# Reading a nanobody interface on a Pcc1-like subunit

The surface this nanobody covers has two parts: a β-strand with backbone groups available for hydrogen bonding, and a neighboring helix that mixes nonpolar and charged side chains. It belongs to the target, the Pcc1-like subunit of the KEOPS complex from Halobacteriales.

Target sequence: MTRHATIRSTVPDPETIAEAIAPDNTDQIETAVDENEVQTTIERETTAGLRSTADDYAMNLSVAIEVAATANRHDTNERSDPTNT

Starting nanobody: QVQLQESGGGLVQAGGSLRLSCAASGRTLILLLMGWYRQAPGKEREFVATITRGGGTNYADSVKGRFTISRDNAKNTVYLQMNSLKPEDTAVYYCAAGPVDIEDEDGTIYGAYNYWGQGTQVTVSS

Backbone model:
């Protein structure tokens, strides 16, 4: 009586997102990266357990995506060097 | 990060039609779930319709058969075609969107809406 849910997002750097969320993964939670997609499959024995786990995971995933998007707005170390005369 | 801007609201007679649009800007996120909610004065905000990036739709029972949600992924824009309008459709309509969706085994799609528009007034006179 195992039930499944699939959680999806599409992001420019899916490997960074997958690494950020990896500490929340368990034997019943499997995350894969395909092109620009992060896809997580969750299995639980009950509908209530599944929905609770999926909701918590989707919240954490949304936060990770927003944090990554904010970090991308900040400049990297490759700012333009000023030139002197 | 993502800004949503609604348009297309206004005053219309009962039985009439309106088409709402909501454009998303801030292009660092791909929005898998977009939708419409509405709030009448003195009432709680209620669900109207959602659409996934792949085209799956859900509607509130009170609008089924009268409202149609659609989206243009290239423009990051969601639309709500509202036909056969009734005075009880009078509300501020809010666009909502989020970067994550959840699909259960029954095919029900839901998720967290992280971004909301400022709202557009729709008034239906009798």
């Amino acid at each position: 009586m195992t039930r499944h849910a699939t959680i999806r997002s599409t992001v420019p750097d899916p490997e960074t997102i997958a690494e950020a969320i990896a500490p929340d993964n368990t034997d019943q939670i499997e995350t894969a990266v395909d092109e620009n997609e992060v896809q997580t499959t969750i299995e639980r024995e009950t509908t209530a357990g599944l929905r609770s786990t999926a909701d918590d995971y989707a919240m954490n995933l949304s936060v990770a995506i927003e944090v990554a998007a904010t970090a991308n707005r900040h400049d990297t170390n490759e700012r333009s060097d000023p030139t002197n005369t | 990060q993502v800004q949503l801007q609604e348009s297309g609201g206004g005053l219309v007679q009962a039985g009439g039609s309106l088409r709402l649009s909501c454009a998303a800007s801030g292009r660092t996120l791909i929005l898998l779930l977009m939708g419409w909610y509405r709030q009448a004065p003195g009432k709680e905000r209620e669900f109207v319709a959602t659409i996934t990036r792949g085209g799956g739709t859900n509607y509130a029972d009170s609008v089924k058969g009268r409202f149609t949600i659609s989206r243009d992924n290239a423009k990051n824009t969601v639309y709500l075609q509202m036909n056969s309008l009734k005075p009880e459709d009078t509300a501020v309509y809010y666009c909502a969107a989020g970067p994550v969706d959840i699909e259960d085994e029954d095919g029900t799609i839901y998720g967290a809406y992280n971004y909301w528009g400022q709202g557009t007034q729709v008034t239906v006179s009798s």

Every structure and outcome here is computed, and none has been measured. Numbering runs sequentially along each chain, without an antibody numbering scheme. All replacements are in the binder's CDR1 or CDR3 loops, and target residues are identified as such. Each mutant is made from the best design so far and compared with it, and its replacements carry forward only if it ranks higher.

## 1. p.Asn114Asp

Q: What happens when p.Asn114Asp turns a CDR3 amide into an acid?

A: The mutant ranks lower than the start. Asn114 hydrogen-bonds to target Glu66, so aspartate may bring two negative charges together. The mutant cannot be placed reliably, leaving its contacts unknown.

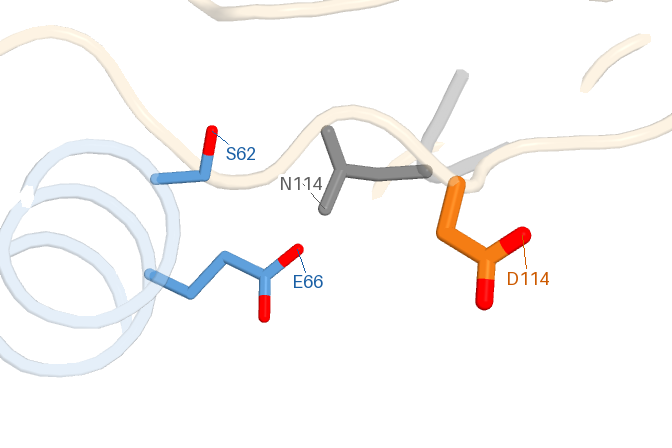
Position 114 with p.Asn114Asp laid onto the earlier design's pose, showing the old side chain in gray, the new in orange, and target Ser62 and Glu66 in blue. The close-ups each come from a single predicted structure, whose polar contacts are dashed; only those that persist from model to model count as bonds in the text.

## 2. p.Val100Ala

Q: How does trimming a CDR3 side chain with p.Val100Ala fare?

A: It brings a large predicted loss. Val100 rests against Ala58, Leu61 and Ser62 of the target helix. No dependable model emerges with alanine, which probably leaves this largely nonpolar patch underfilled.

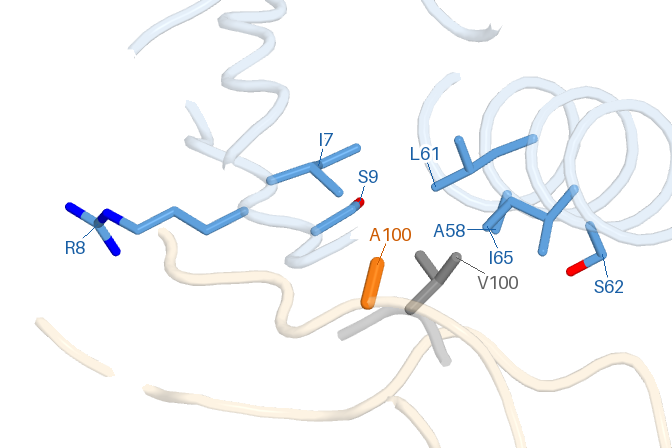
The p.Val100Ala site among target Ile7, Ser9, Ala58, Leu61 and Ser62.

## 3. p.Leu29Asp/p.Tyr110Trp

Q: What does p.Leu29Asp/p.Tyr110Trp do, with an acid in CDR1 and a larger ring in CDR3?

A: It ranks higher and becomes the best design so far. Trp110 keeps tyrosine's hydrogen bond to target Asp55 and adds packing against target Arg51, a suitable partner for a broad ring. Position 29 trades packing on target Ile65 and Ala69 for light contact with target Thr10 and Pro12.

Elsewhere, binder Asp106 gains a salt bridge to target Arg3, Asp104 loses one to target Arg51, and Ile30 loosens from target Thr10. Both replacements carry forward, and neither can be credited alone.

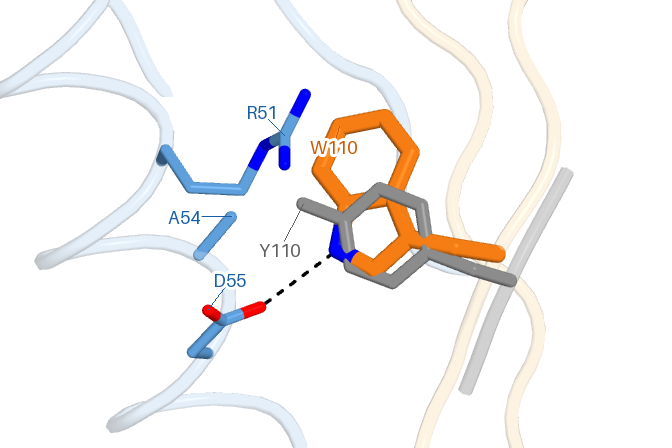
The p.Tyr110Trp site beside target Arg51, Ala54 and Asp55.

## 4. p.Ile102Tyr/p.Glu103Ser

Q: Where does p.Ile102Tyr/p.Glu103Ser, at adjacent CDR3 positions, rank?

A: Far lower, and without a reliable pose. Ile102 fits against target Ile7, Ala54 and Ala58, while Glu103 pairs with the backbone of target Thr6 and forms a salt bridge to target Arg8. Tyrosine may crowd the space between strand and helix, and serine cannot supply the charge.

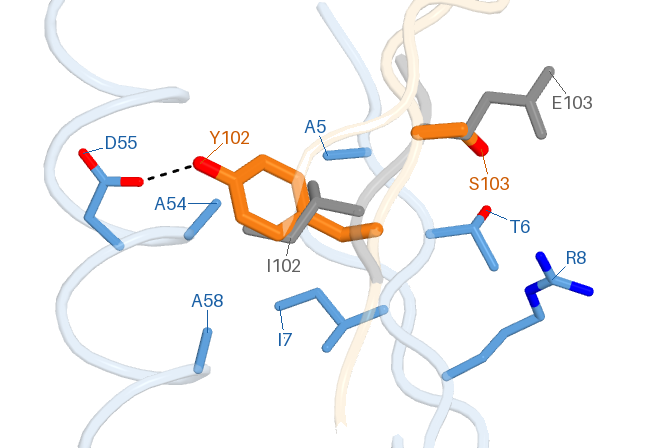
The p.Ile102Tyr/p.Glu103Ser sites with target Thr6, Ile7, Arg8, Ala54 and Ala58.

## 5. p.Asp101Glu/p.Ile109Leu/p.Trp110Tyr

Q: What comes of three conservative CDR3 replacements, p.Asp101Glu/p.Ile109Leu/p.Trp110Tyr?

A: The calculation strongly disfavors them. Glu101 keeps the backbone hydrogen bond to target Arg8 but loses aspartate's packing and salt bridge there. Tyr110 still bonds to target Asp55 without covering target Arg51, and binder Asp106 loses its bridge to target Arg3. Position 109 has no lasting contact either way. Several small losses may be adding up.

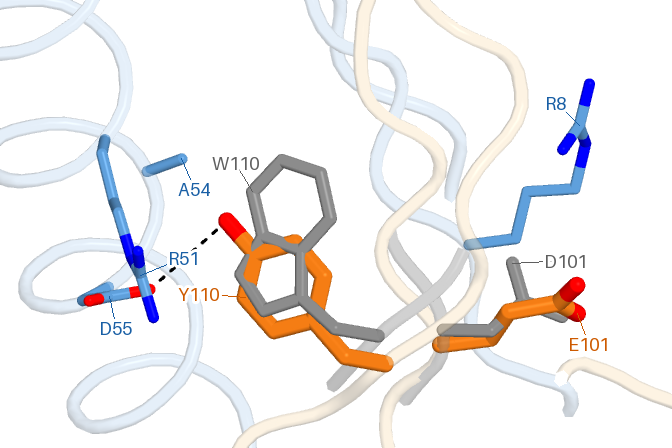
The p.Asp101Glu/p.Trp110Tyr sites with target Arg8, Arg51, Ala54 and Asp55.

## 6. p.Asp101Leu/p.Ile102Met/p.Asn114Leu

Q: How does a more hydrophobic CDR3, p.Asp101Leu/p.Ile102Met/p.Asn114Leu, compare?

A: It is predicted to bind worse. Leu101 retains only the backbone bond to target Arg8, and Met102 touches the same residues as isoleucine. Leu114 lies against target Ser62 and Glu66, where asparagine makes hydrogen bonds. Nonpolar contact seems a poor exchange for these polar interactions.

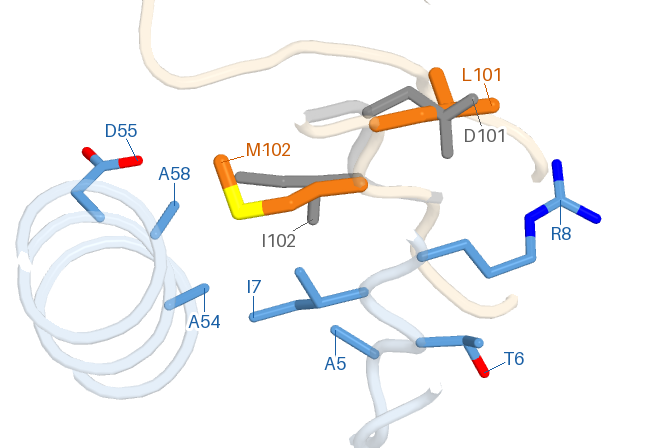
The p.Asp101Leu/p.Ile102Met sites near target Ile7, Arg8, Ala54 and Ala58.

## 7. p.Leu32Tyr/p.Tyr115Arg

Q: What follows when p.Leu32Tyr/p.Tyr115Arg adds a ring to CDR1 and a positive charge to CDR3?

A: The mutant scores below the best design so far. Tyr32 keeps leucine's packing on target Arg8, Ser9 and Thr10 and adds a hydrogen bond to target Glu37. Arg115 turns a hydrogen bond with target Glu66 into a salt bridge. These contacts do not explain the loss.

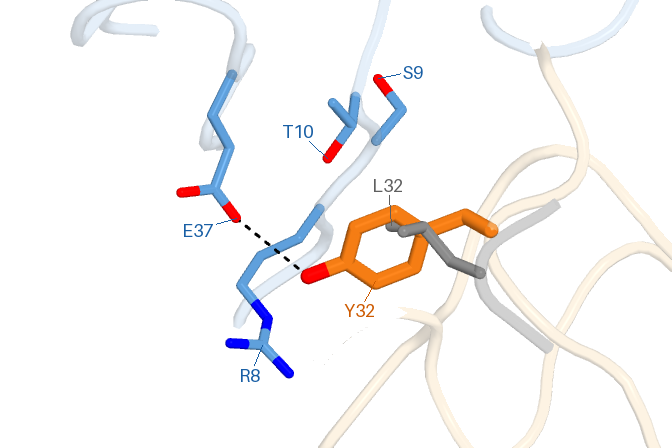
The p.Leu32Tyr site with target Arg8, Ser9, Thr10 and Glu37.

## 8. p.Pro99Leu/p.Asp101Glu

Q: What is the effect of p.Pro99Leu/p.Asp101Glu in CDR3?

A: The ranking is about unchanged, so the pair is not kept. Leu99 extends proline's packing on target Ile65 to target Glu66. Glu101 holds the backbone bond and salt bridge to target Arg8 but loses the packing, and binder Glu105 loses its bridge to target Arg3. Gains and losses may cancel.

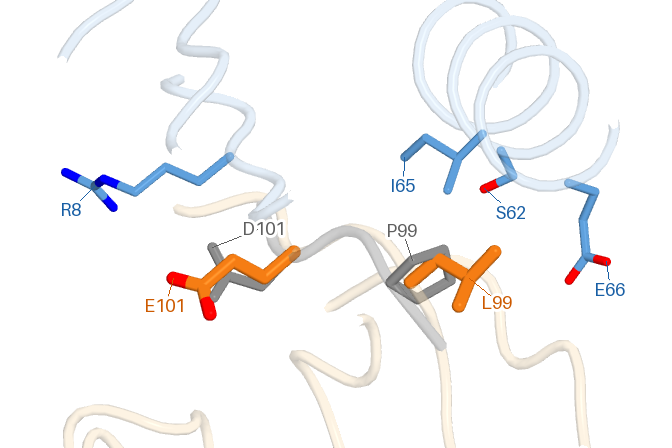
The p.Pro99Leu/p.Asp101Glu sites with target Arg8, Ser62, Ile65 and Glu66.

## 9. p.Ile30Gly/p.Asp101Ser/p.Asp104Met

Q: How does p.Ile30Gly/p.Asp101Ser/p.Asp104Met, removing a CDR1 side chain and two CDR3 charges, fare?

A: The predicted loss is large, and the binder's placement becomes uncertain. Ile30 and Asp104 only graze the target, whereas Asp101 has a salt bridge to target Arg8 that serine cannot make. That may contribute, as may glycine's flexibility, but the effects cannot be separated.

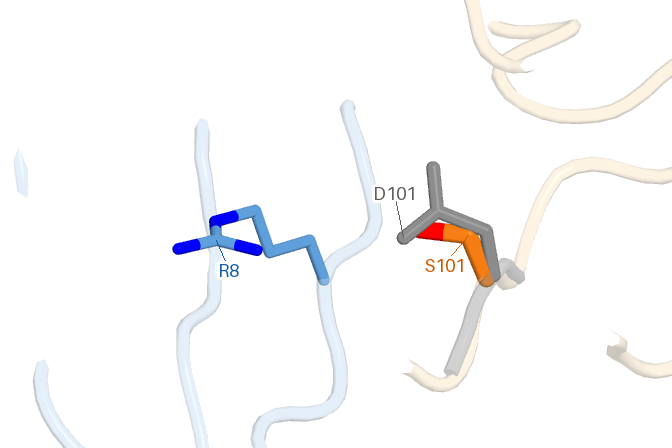
The p.Asp101Ser site beside target Arg8.

## 10. p.Asp29Gly/p.Asp104Ile

Q: What happens when p.Asp29Gly/p.Asp104Ile takes one acid from each loop?

A: It scores far below the best design so far. Gly29 loses the light touch on target Thr10 and Pro12, while Ile104 gains packing on target Ala5 and Leu50. However, binder Glu105 and Asp106 both lose salt bridges to target Arg3, and Val100 loses its packing on target Ser62. The new contact may come at the price of shifting CDR3.

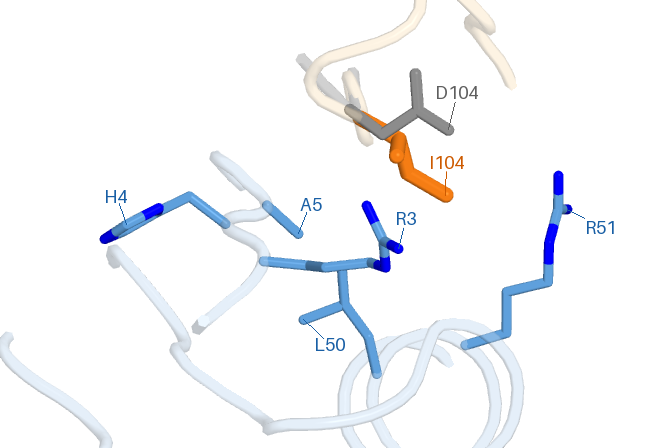
The p.Asp104Ile site among target Arg3, His4, Ala5, Leu50 and Arg51.

## 11. p.Asp104Gln/p.Glu105Tyr/p.Trp110His

Q: Where does the CDR3 mutant p.Asp104Gln/p.Glu105Tyr/p.Trp110His land?

A: It ranks far lower, with no trustworthy model of the complex. Asp104 makes little contact, but Glu105 forms a salt bridge to target Arg3 and bonds to the backbone of target His4. Removing both acids probably weakens attraction to this end of the strand, and histidine offers target Arg51 less surface than tryptophan.

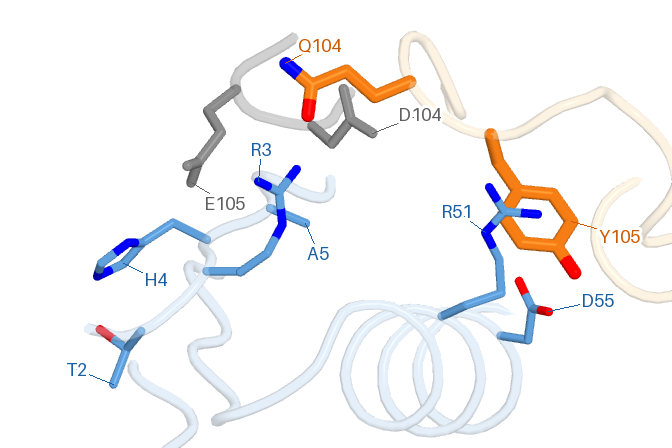
The p.Asp104Gln/p.Glu105Tyr replacements laid onto the earlier design's pose, near target Arg3, His4, Ala5 and Arg51.

## 12. p.Glu105Thr

Q: What does p.Glu105Thr do on its own?

A: It is disfavored by the calculation. Thr105 preserves the backbone pairing with target His4 and packs against that residue, but glutamate's salt bridge and packing with target Arg3 disappear, as does its additional hydrogen bond. This suggests that the long acidic side chain contributes beyond the backbone pairing.

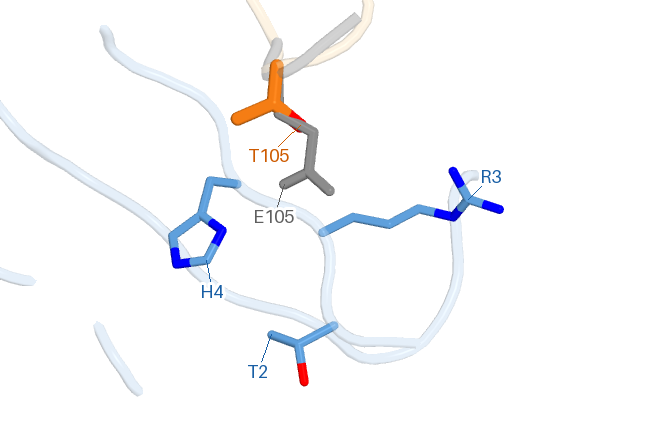
The p.Glu105Thr site with target Thr2, Arg3 and His4.

## 13. p.Asp101Asn/p.Ile102Leu/p.Glu105Met

Q: How does p.Asp101Asn/p.Ile102Leu/p.Glu105Met, which roughly preserves side-chain sizes, compare?

A: It is predicted to bind far worse, and its contacts cannot be assigned with confidence. The neutral replacements cannot reproduce the salt bridges from Asp101 to target Arg8 and from Glu105 to target Arg3. Leucine's different branching may also alter the fit against target Ile7, Ala54 and Ala58.

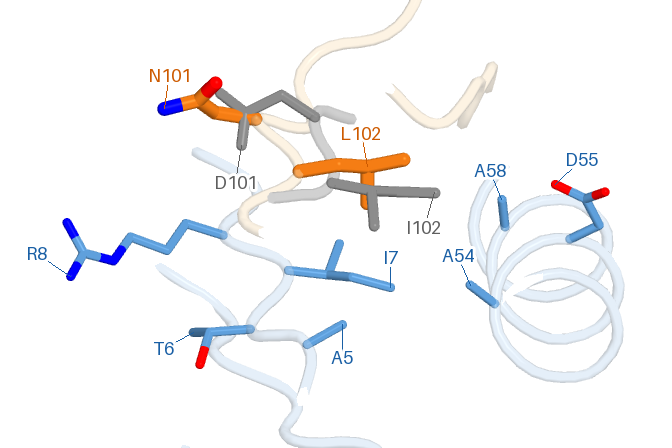
The p.Asp101Asn/p.Ile102Leu sites near target Ile7, Arg8, Ala54 and Ala58.

## 14. p.Glu103His/p.Trp110Met/p.Tyr115His

Q: What results from p.Glu103His/p.Trp110Met/p.Tyr115His, spread along CDR3?

A: A large predicted loss results, with no settled pose. Before the change, Glu103 pairs with target Arg8, Trp110 with target Arg51 and Asp55, and Tyr115 with target Glu66. His103 lacks the negative charge, Met110 lacks the hydrogen-bond donor and His115 has less reach, so any of them could contribute.

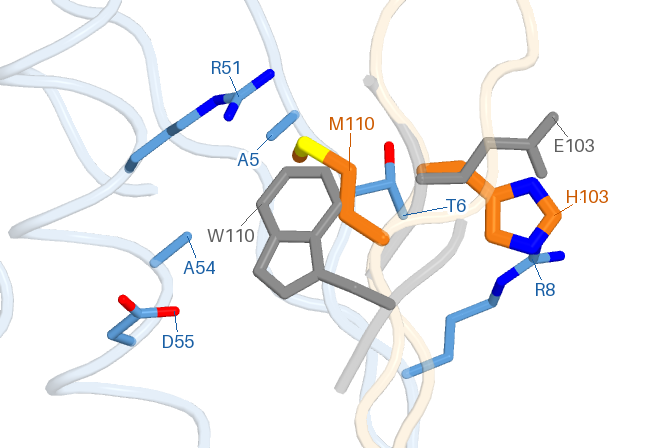
The p.Glu103His/p.Trp110Met sites with target Thr6, Arg8, Arg51 and Asp55.

## 15. p.Leu32Tyr/p.Asn114Thr

Q: How does p.Leu32Tyr/p.Asn114Thr, with one replacement in each loop, rank?

A: It ranks lower. Tyr32 now rests only on target Thr10, losing leucine's contacts with target Arg8 and Ser9. Thr114 merely brushes target Ser62 and Glu66 instead of hydrogen-bonding to them. Thinner contact at either site could account for the result.

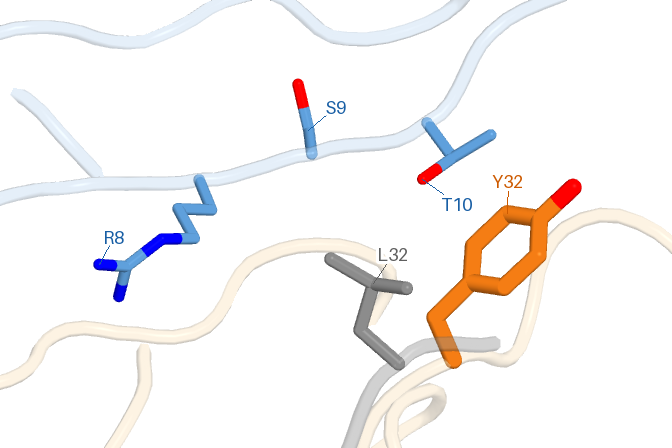
The p.Leu32Tyr site beside target Arg8, Ser9 and Thr10.

## 16. p.Leu32Asn

Q: What happens when p.Leu32Asn puts a small amide at this CDR1 position?

A: The predicted gain is large, and this becomes the best design so far. Where leucine only packs, Asn32 hydrogen-bonds to the backbone of target Arg8 and Thr10 and to the Thr10 side chain, while staying against target Ser9. This single replacement earns the credit, probably because an amide can both donate and accept hydrogen bonds along the strand.

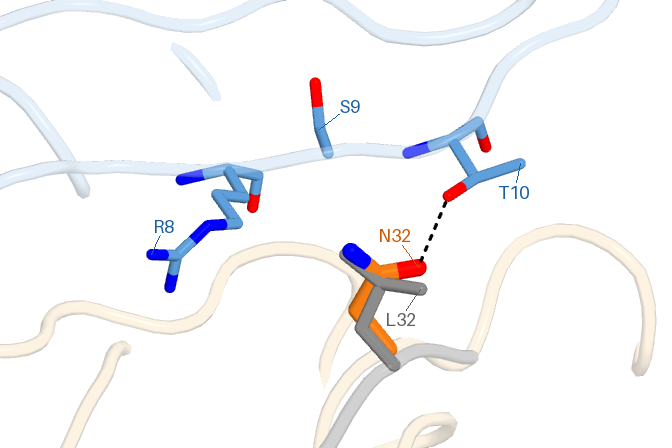
The p.Leu32Asn site beside target Arg8, Ser9 and Thr10.

## 17. p.Glu105Arg/p.Asn114Arg/p.Tyr115Leu

Q: What does a more positive CDR3, p.Glu105Arg/p.Asn114Arg/p.Tyr115Leu, bring?

A: It brings a predicted loss. Arg105 keeps the backbone pairing with target His4, but positions 105 and 106 both lose their bridges to target Arg3, plausibly through charge repulsion. Arg114 only skims target Met59, and Leu115 gives up tyrosine's bond to target Glu66. A new backbone hydrogen bond between binder Pro99 and target Ser9 apparently does not compensate.

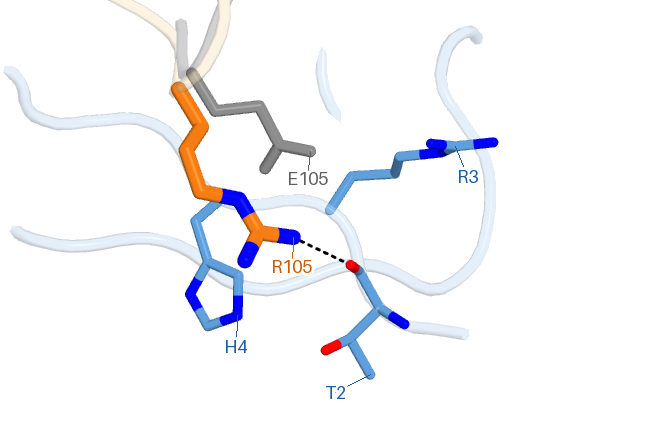
The p.Glu105Arg site with target Thr2, Arg3 and His4.

## 18. p.Pro99Leu/p.Asp101Glu/p.Ala112Ile

Q: How does p.Pro99Leu/p.Asp101Glu/p.Ala112Ile, enlarging three CDR3 side chains, fare?

A: It scores above the best design so far and takes its place. Ile112 packs against target Ala58 and Met59, where alanine has no stable contact. Leu99 adds packing on target Glu66 and a backbone hydrogen bond to target Ser9. Binder Ile30 and Asn32 gain packing on target Pro12 and Thr10, respectively.

In exchange, positions 101 and 103 lose their salt bridges to target Arg8, and Asn32 loses some hydrogen bonding. The other two replacements are about neutral together in mutant 8, which hints at Ile112, but that background has Leu32, so the effect is not isolated.

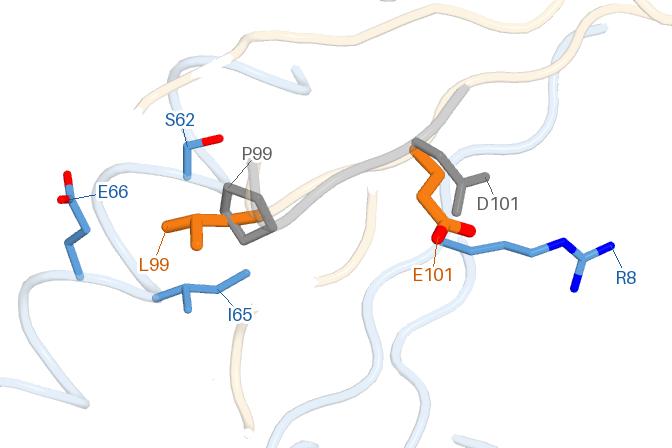
The p.Pro99Leu/p.Asp101Glu sites near target Arg8, Ser62, Ile65 and Glu66.

## 19. p.Val100Phe/p.Glu101Ser/p.Thr108Tyr

Q: What comes of p.Val100Phe/p.Glu101Ser/p.Thr108Tyr, which adds two rings to CDR3 and removes an acid?

A: It is strongly disfavored. Phe100 keeps valine's partners and also reaches target Ile7 and Ser9, Tyr108 turns a light touch on target Arg51 into packing, and Ser101 retains the backbone bond to target Arg8. Yet binder Ile102 loses its packing on target Ala58. Phenylalanine may crowd its neighbor, though the contacts do not clearly explain so large a loss.

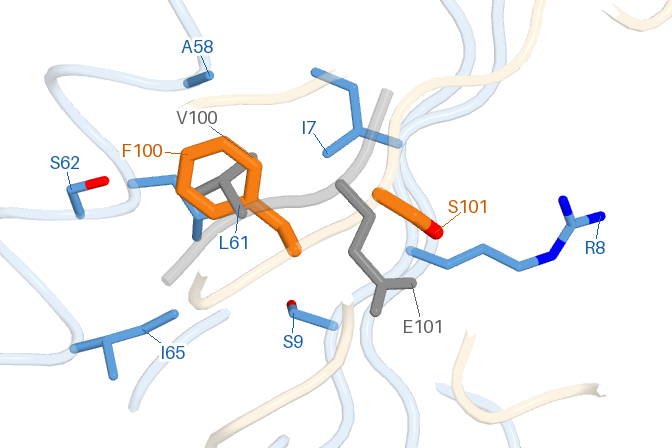
The p.Val100Phe/p.Glu101Ser sites among target Ile7, Arg8, Ser9, Ala58, Leu61 and Ser62.

## What this target wants from a binder

The best design overall is mutant 18, which carries p.Leu29Asp/p.Leu32Asn/p.Pro99Leu/p.Asp101Glu/p.Tyr110Trp/p.Ala112Ile. It is predicted to bind far better than the start, and its interface is modelled with confidence.

Final nanobody: QVQLQESGGGLVQAGGSLRLSCAASGRTDILNLMGWYRQAPGKEREFVATITRGGGTNYADSVKGRFTISRDNAKNTVYLQMNSLKPEDTAVYYCAAGLVEIEDEDGTIWGIYNYWGQGTQVTVSS

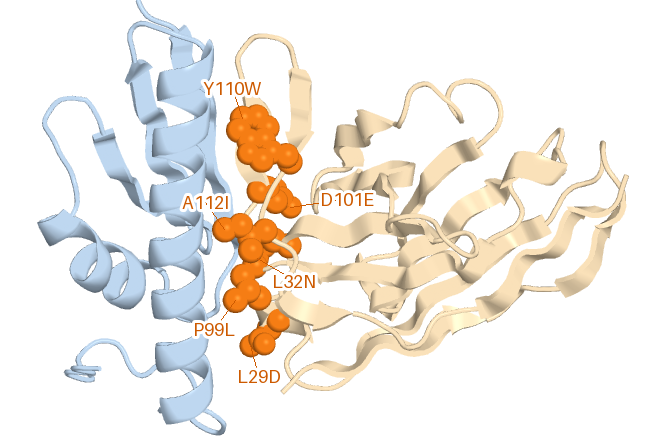
The whole final complex, with the target in pale blue, the binder in pale orange and side chains that differ from the start as orange spheres.

Along the strand, the predictions favor a CDR3 whose residues 101, 103 and 105 pair with the backbone of target Arg8, Thr6 and His4. They favor glutamate at 105, facing target Arg3, and a small amide at CDR1 position 32, near target Thr10. Every mutant that removes the acid at 101 or 103 ranks lower, but always alongside other replacements, and the final model has neither salt bridge to target Arg8.

Against the helix, they favor medium-sized aliphatic side chains: Val100 and Ile102 at the center, with Leu99 and Ile112 alongside. Aromatic hydrogen-bond donors meet the charged residues, Trp110 at target Arg51 and Asp55, and Tyr115 at target Glu66. Support for most of these comes from combined replacements.

The clearest things to avoid, according to the predictions, are shrinking Val100 to alanine, trading Glu105 for a short neutral side chain, and placing an acid at 114 beside target Glu66. Mutants with aromatic rings at 32, 100 or 102 also rank lower, even when they add contacts, although each carries other changes too.